Student: The target is a bacterial Hpt domain-containing protein: MPRVTIDPDLADLVPGYLGNRRADVDRIGAALAVSDFATVRRLGHSMKGTGGGYGFDEITRLGGGIEDAALVTDADTVRALNSELAHYLAVVEVDYGAASVFPDRPS

The starting minibinder is: MELEEKLEKLFMRLMRALTRMMKKLFKKFKEKVEKKGYSSEEEEKEFYDDLQDLLAEHFKAMQDLMEKEIEKDKQ

In silico complex, binder last:
């Protein structure tokens, strides 16, 4: 299973962030169904950016791939990458780095 | 913990996280410009759009988290 270590200051945001990405999977599917590649490109681009901010390298990769495929109107590639994204979001396990590790007790 | 203290701590943590995410975005843009030796209008617009997307999503998420904390406190 894919595992990602995320900045602990983001811990409260991560569930919502991943939920938004699951909603993006649905939006990409809907846009693709009507050949709205401009919307697919925009969602892929945004996903690439926010993935990098959080440290989700796989979301960054998949978002960039979706954006690139949308630029050349390659619906089959968008569909394949969107399926891969949906699977990743279903199985990803998130670890957090140590928020603060101070020896704060005299011993 | 008092609600006000909980909200302040949450807000400050989320602002620190935003600062780090913005620094990453600025670093990527700076590296792209250094590699080419200049920035095009298209690249600057893309950077600005990325920044706007990051801020909008982050502040919406902050709003949602703070509302949840307030709702929990109404028990």
């Amino acid at each position: 299973m894919p595992r990602v270590t995320i900045d602990p200051d983001l811990a409260d945001l991560v569930p919502g962030y991943l939920g938004n990405r699951r909603a993006d999977v649905d939006r990409i599917g809907a846009a693709l169904a009507v050949s709205d590649f401009a919307t697919v490109r925009r969602l892929g681009h945004s996903m690439k950016g926010t993935g990098g901010g959080y440290g989700f390298d796989e979301i960054t990769r998949l978002g960039g791939g979706i954006e690139d495929a949308a630029l050349v109107t390659d619906a089959d590639t968008v569909r394949a990458l969107n399926s891969e994204l949906a699977h990743y979001l279903a199985v990803v396990e998130v670890d957090y780095g140590a928020a603060s590790v101070f020896p704060d007790r005299p011993s | 913990m008092e609600l006000e203290e909980k909200l302040e701590k949450l807000f400050m943590r989320l602002m620190r996280a935003l600062t780090r995410m913005m620094k990453k975005l600025f670093k990527k843009f700076k590296e792209k410009v250094e590699k080419k030796g200049y920035s095009s209008e298209e690249e600057e617009k893309e950077f600005y759009d990325d920044l706007q997307d990051l801020l909008a999503e982050h502040f919406k998420a902050m709003q949602d988290l703070m509302e949840k904390e307030i709702e929990k406190d109404k028990q």

All structures and binding outcomes here are computed predictions, not measurements.

In the first trial, would you expect mutating binder lysine 24 to glutamine, glutamate 57 to glutamine and alanine 61 to methionine to loosen its hold?

Tutor: No, the predicted hold is about the same, so the start remains the running best. Gln24 loses lysine's hydrogen bond to the target's Gly53 backbone, and Gln57 trades a salt bridge with target Arg21 for a hydrogen bond. Met61 adds packing against target Leu13 and Gly16, perhaps compensating.

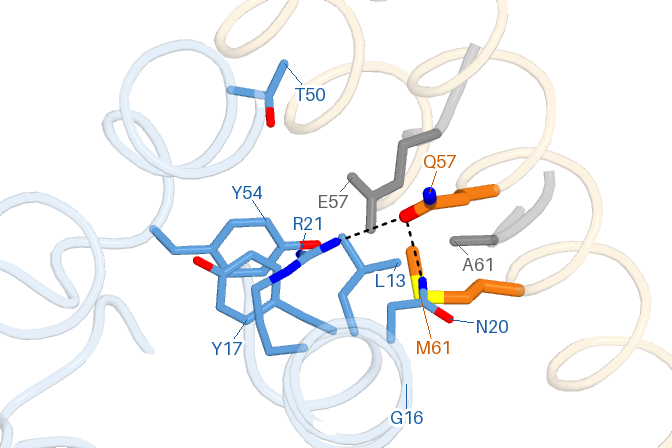
Glutamate 57 to glutamine and alanine 61 to methionine, old side chains gray and new orange, with target residues including Leu13, Gly16 and Arg21 in blue. Here and below, any dashes link polar atoms that lie close in one sampled model; the discussion ignores those that don't recur across predictions.

Student: What would you expect from leucine 14 to asparagine, lysine 24 to glutamate and glutamate 57 to tryptophan?

Tutor: Expect much weaker binding, likely. Leu14 lay against target Leu13, Lys24 bonded to target Gly53, and Glu57 paired with target Arg21. The variant has no reliable placement, so its contacts are unknown.

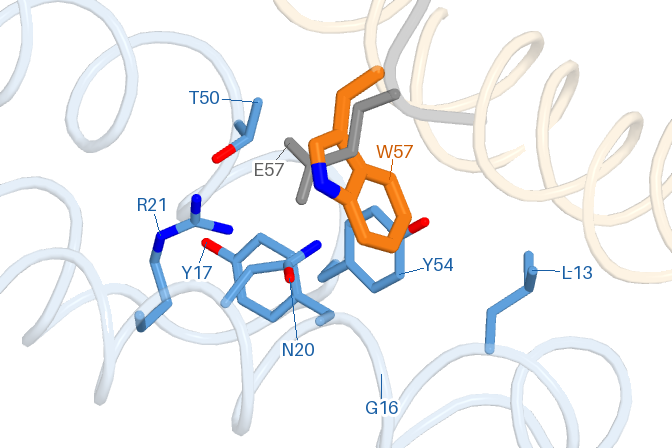
Glutamate 57 to tryptophan, near target Asn20 and Arg21.

Student: What is your estimate for leucine 10 to asparagine, alanine 17 to glycine and leucine 65 to alanine?

Tutor: They weaken binding, by this estimate. Binder Leu10 grazed target Asp12, Ala17 rested on target Asp9 and Leu10, and Leu65 covered target Asp12 and Leu13. Losing nonpolar surface may hurt, but the new arrangement is uncertain.

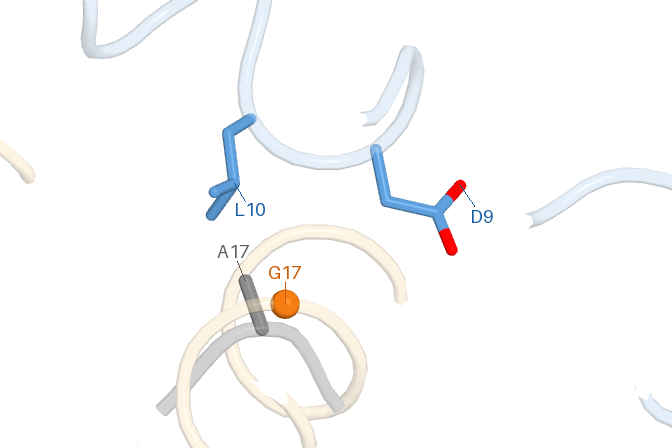
Alanine 17 to glycine, near target Asp9 and Leu10.

Student: Should arginine 13 to proline, glutamate 57 to arginine and leucine 65 to phenylalanine go into affinity maturation?

Tutor: No; they seem to undermine predicted binding badly, and no dependable complex emerges. Proline removes a salt bridge to target Asp12 and may disrupt the first helix, while Arg57 would face the target's like-charged Arg21.

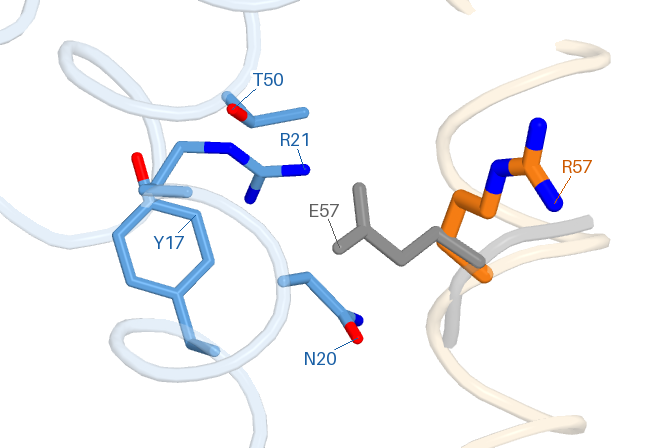
Glutamate 57 to arginine, laid onto the earlier pose near target Asn20 and Arg21.

Student: Would isoleucine 70 to valine loosen the hold?

Tutor: No, the modelled hold is essentially unchanged. Neither side chain makes lasting contact with the target from this spot on the second helix.

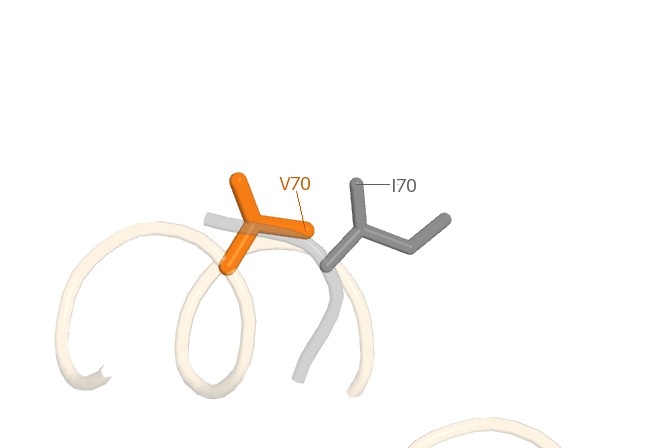
Isoleucine 70 to valine, with no target residue close enough to draw.

Student: What should I expect from arginine 13 to tyrosine, glutamate 57 to phenylalanine and leucine 65 to alanine?

Tutor: Expect far weaker binding, probably. The aromatic rings cannot replace the salt bridges to target Asp12 and Arg21, and alanine offers target Leu13 less surface. Without a trustworthy structure, these explanations remain inferences.

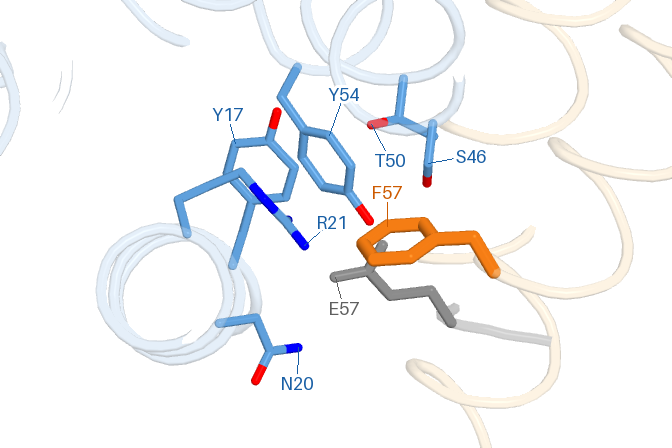
Glutamate 57 to phenylalanine, near target Tyr17, Asn20 and Arg21.

Student: Does leucine 10 to methionine strengthen, weaken or preserve binding?

Tutor: Preserves it, by this estimate. Both side chains only brush target Asp12, and the running best is still the start.

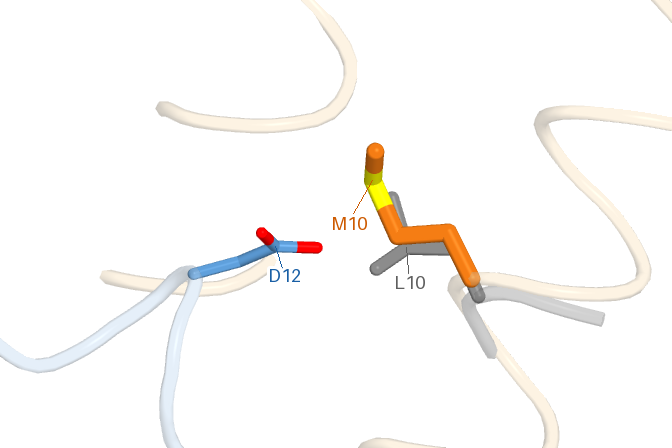
Leucine 10 to methionine, beside target Asp12.

Student: Should lysine 24 to phenylalanine go forward?

Tutor: Yes; it boosts predicted binding greatly and gives a new running best. This first-helix position gives up its hydrogen bond to target Gly53 and packs against both Gly52 and Gly53. Glycines leave backbone exposed, which plausibly suits a flat ring. Binder Glu57 also gains packing with target Asn20.

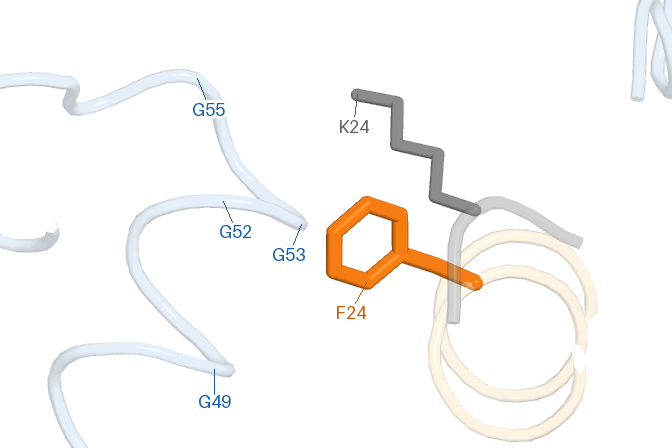
Lysine 24 to phenylalanine, beside target Gly52 and Gly53.

Student: Would leucine 65 to alanine loosen this new design's hold?

Tutor: Yes, the predicted hold loosens sharply. Leu65 leaned on target Asp12, whereas alanine merely skims target Leu13. The first helix gains some packing, but apparently too little to replace leucine's bulk.

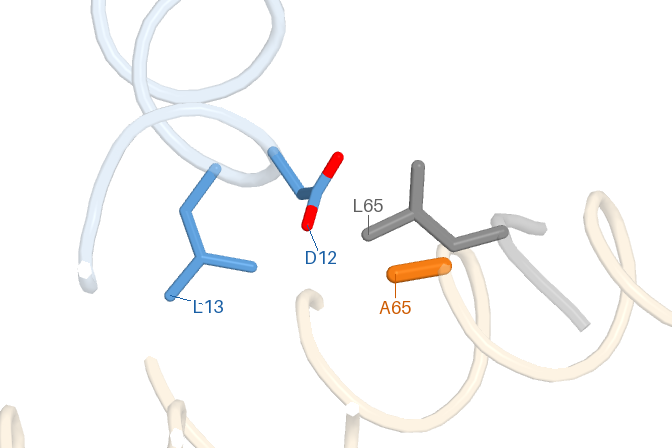
Leucine 65 to alanine, beside target Asp12 and Leu13.

Student: What would you expect from lysine 27 to arginine, glutamate 57 to isoleucine and alanine 61 to glutamine?

Tutor: Expect much weaker binding. Ile57 loses glutamate's contacts with target Asn20 and Arg21, a likely cause, though this trial doesn't isolate it. Gln61 gains a hydrogen bond to the target's Leu13 backbone, and position 27 stays out of contact.

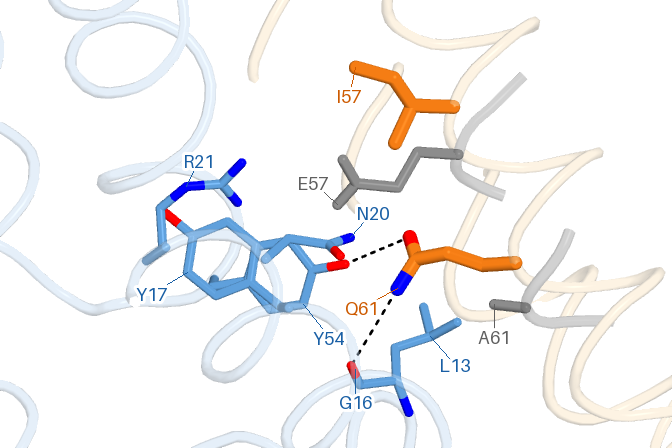
Alanine 61 to glutamine and glutamate 57 to isoleucine, near target Leu13, Asn20 and Arg21.

Student: What is your best estimate for alanine 61 to leucine?

Tutor: It preserves predicted binding, so it isn't kept. Alanine hardly reached target Leu13, while leucine settles against Leu13 and Gly16. The added contact brings no clear benefit here.

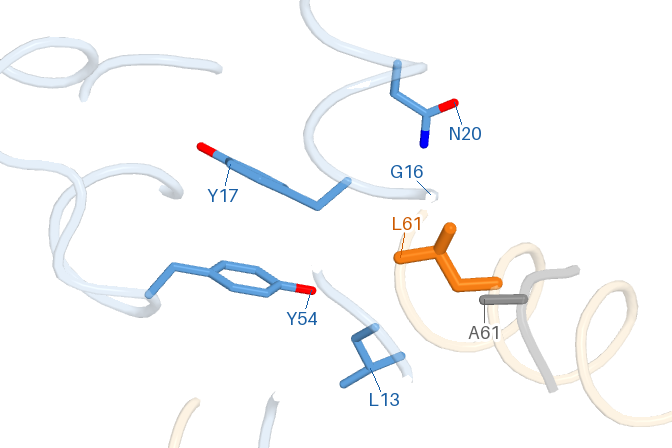
Alanine 61 to leucine, near target Leu13 and Gly16.

Student: Does aspartate 50 to histidine belong in affinity maturation?

Tutor: Optional; computed binding seems unaffected, and the running best stands. A hydrogen bond to target His45 gives way to packing against His45 and Gly49, possibly an even trade.

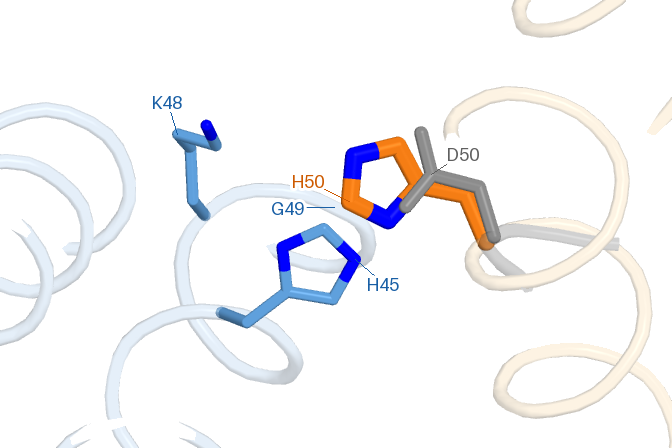
Aspartate 50 to histidine, with the old binder laid onto the new pose near target His45 and Gly49.

Student: Would you expect leucine 14 to alanine to loosen the hold?

Tutor: Yes, severely, in the prediction. Alanine scarcely reaches target Leu13, where leucine packed. The binder shifts, and its Phe24 and His58 lose packing with target Gly53 and Leu13, respectively. Leu14 appears to help seat this design.

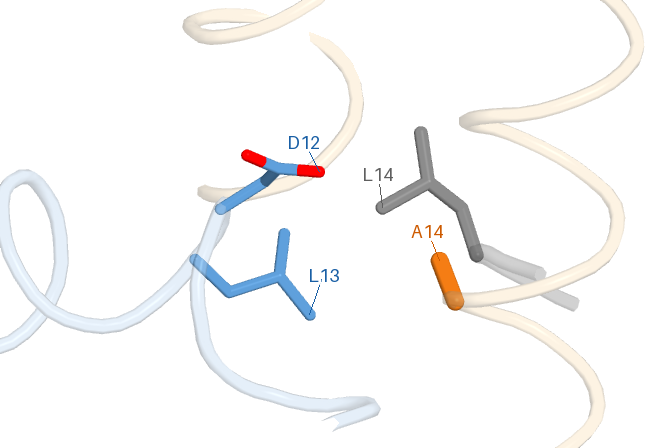
Leucine 14 to alanine, beside target Asp12 and Leu13.

Student: What would happen with arginine 13 to lysine, aspartate 49 to serine and aspartate 50 to histidine?

Tutor: Expect stronger binding, probably; all three enter the running best. Lys13 keeps the salt bridge to target Asp12 and adds packing with Asp9. Ser49, unlike the aspartate, hydrogen-bonds to target His45. His50 bonds there too and lies against target His45, Lys48 and Gly49. Histidine alone was neutral, so the gain seems to need at least one of its companions.

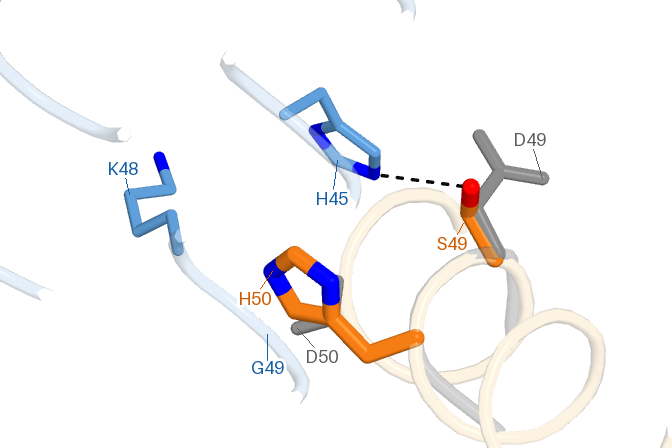
Aspartate 50 to histidine and aspartate 49 to serine, with the old binder laid onto the new pose near target His45, Lys48 and Gly49.

Student: Does leucine 10 to isoleucine strengthen, weaken or preserve binding?

Tutor: Weakens, by this estimate. Only a glancing contact with target Asp12 disappears, which doesn't really explain the drop.

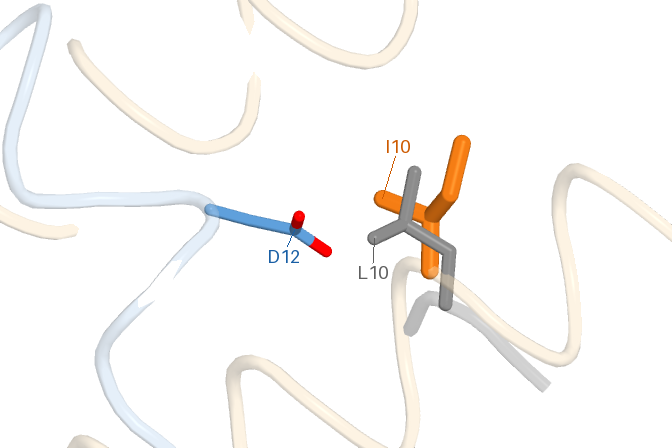
Leucine 10 to isoleucine, near target Asp12.

Student: Should glutamate 5 to lysine, lysine 45 to glutamate and leucine 65 to alanine go forward?

Tutor: No; they seem to undermine modelled binding heavily. Binder positions 5 and 45 stay off the target, while Ala65 loses leucine's packing with target Asp12. That mutation was costly alone, making it the main suspect.

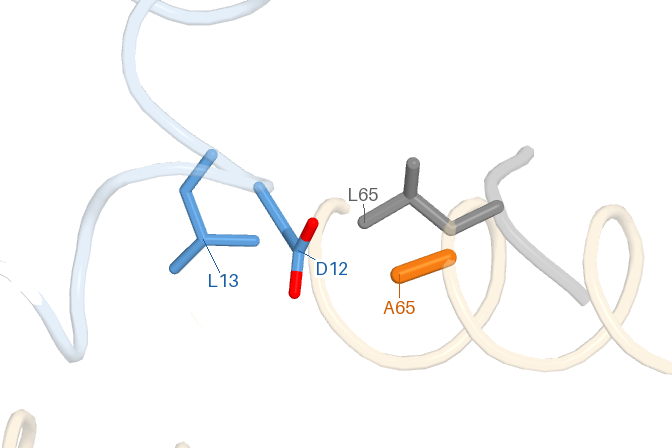
Leucine 65 to alanine, near target Asp12 and Leu13.

Student: Would glutamate 5 to lysine, leucine 14 to glycine and alanine 61 to leucine loosen the hold?

Tutor: No, they tighten the predicted hold, and this becomes the running best. Lys5 makes no steady contact, and Gly14 gives up target Leu13. However, Leu61 now nestles against target Gly16, Tyr17 and Tyr54, and binder Ala17 gains packing with target Asp9 and Leu10. Earlier, shrinking position 14 hurt and Leu61 was neutral, so the mutations may work together, with new bulk on one helix offsetting its loss on the other.

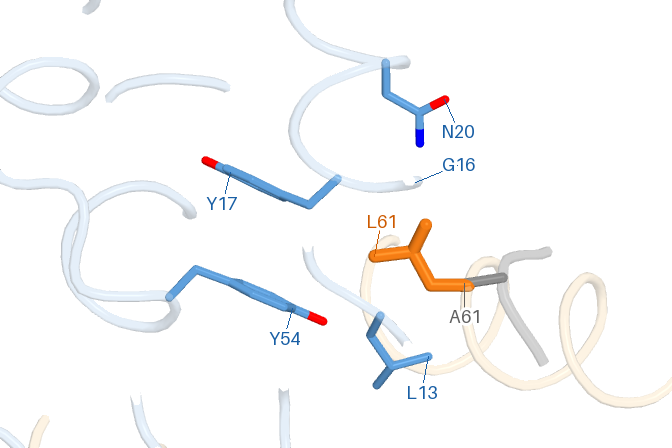
Alanine 61 to leucine, near target Gly16, Tyr17 and Tyr54.

Student: What would you expect from methionine 22 to leucine, leucine 25 to glutamate and histidine 58 to glutamine?

Tutor: Expect far weaker binding, likely. Gln58 keeps histidine's hydrogen bond to target Tyr54 but loses its packing, and binder Leu54 stops packing there too. Glu25 brings a charge near target Gly49, Gly52 and Gly53, which offer no countercharge. Position 22 remains out of contact.

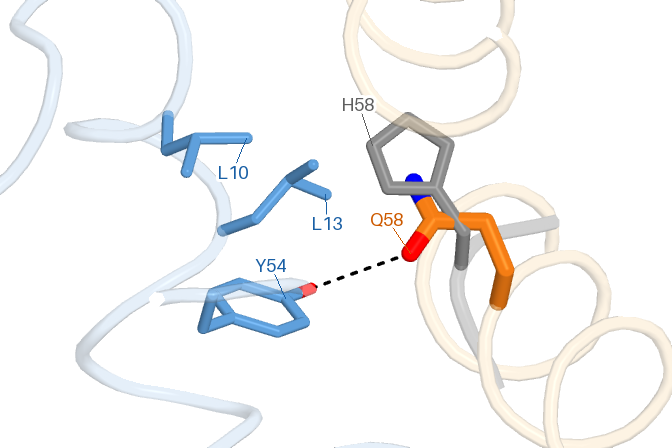
Histidine 58 to glutamine, near target Leu10, Leu13 and Tyr54.

Student: And your estimate for leucine 25 to glutamate, histidine 58 to glutamine and aspartate 73 to histidine?

Tutor: They weaken binding greatly, by this estimate. Gln58 again loses packing with target Tyr54, Glu25 grazes target Gly49, and position 73 stays clear. The binder shifts, breaking Ser49's bond to target His45. Both trials share Glu25 and Gln58, so either or both may be responsible.

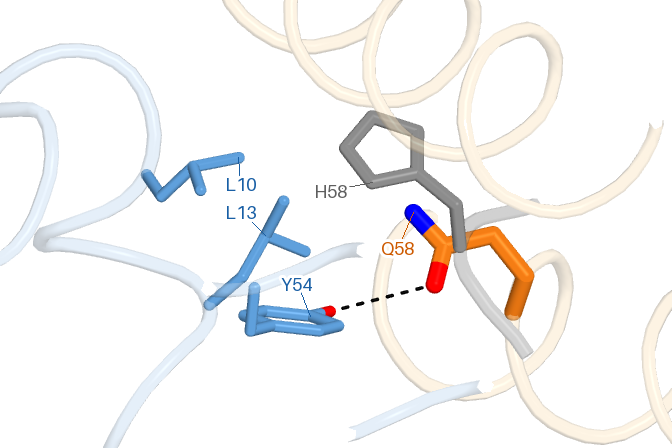
Histidine 58 to glutamine, beside target Leu13 and Tyr54.

Student: Which design is best overall?

Tutor: The one carrying Lys5, Lys13, Gly14, Phe24, Ser49, His50 and Leu61. It is predicted to bind far better than the start, with a confidently modelled interface: MELEKKLEKLFMKGMRALTRMMKFLFKKFKEKVEKKGYSSEEEEKEFYSHLQDLLAEHFKLMQDLMEKEIEKDKQ

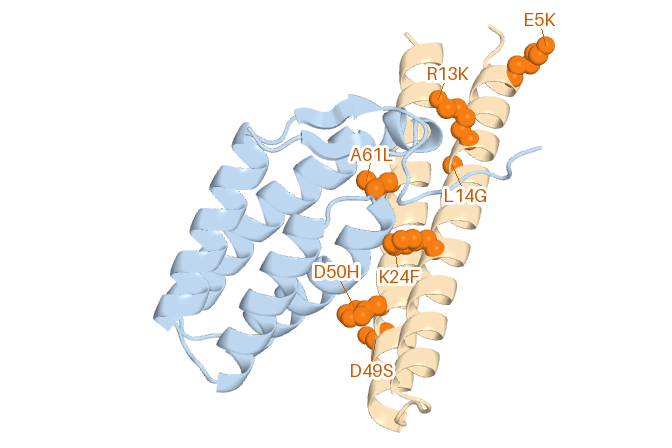
The final complex, target pale blue and binder pale orange, with side chains that differ from the start as orange spheres.

Student: So what does this target want from a binder?

Tutor: On the first helix, the predictions favor positive side chains at 13, 16 and 20, facing target Asp7, Asp9 and Asp12, with nonpolar Ala17 and Met21 against target Leu10. They strongly favor phenylalanine at 24, although its packing on the target's glycines doesn't persist in the final model.

On the second helix, they favor Ser49 and His50, introduced together with Lys13, beside target His45. Position 57 suits glutamate, or perhaps glutamine, bonding to target Asn20 and Arg21. Binder Leu54, His58 and Leu61 supply packing around target Tyr54, while Met62 and Leu65 cover target Leu13.

They argue against alanine at 65, isoleucine at 10 and trimming position 14 on its own. Hydrophobic or positive residues at 57, and Glu25 with Gln58, also look unfavorable, though that evidence comes only from combined mutations.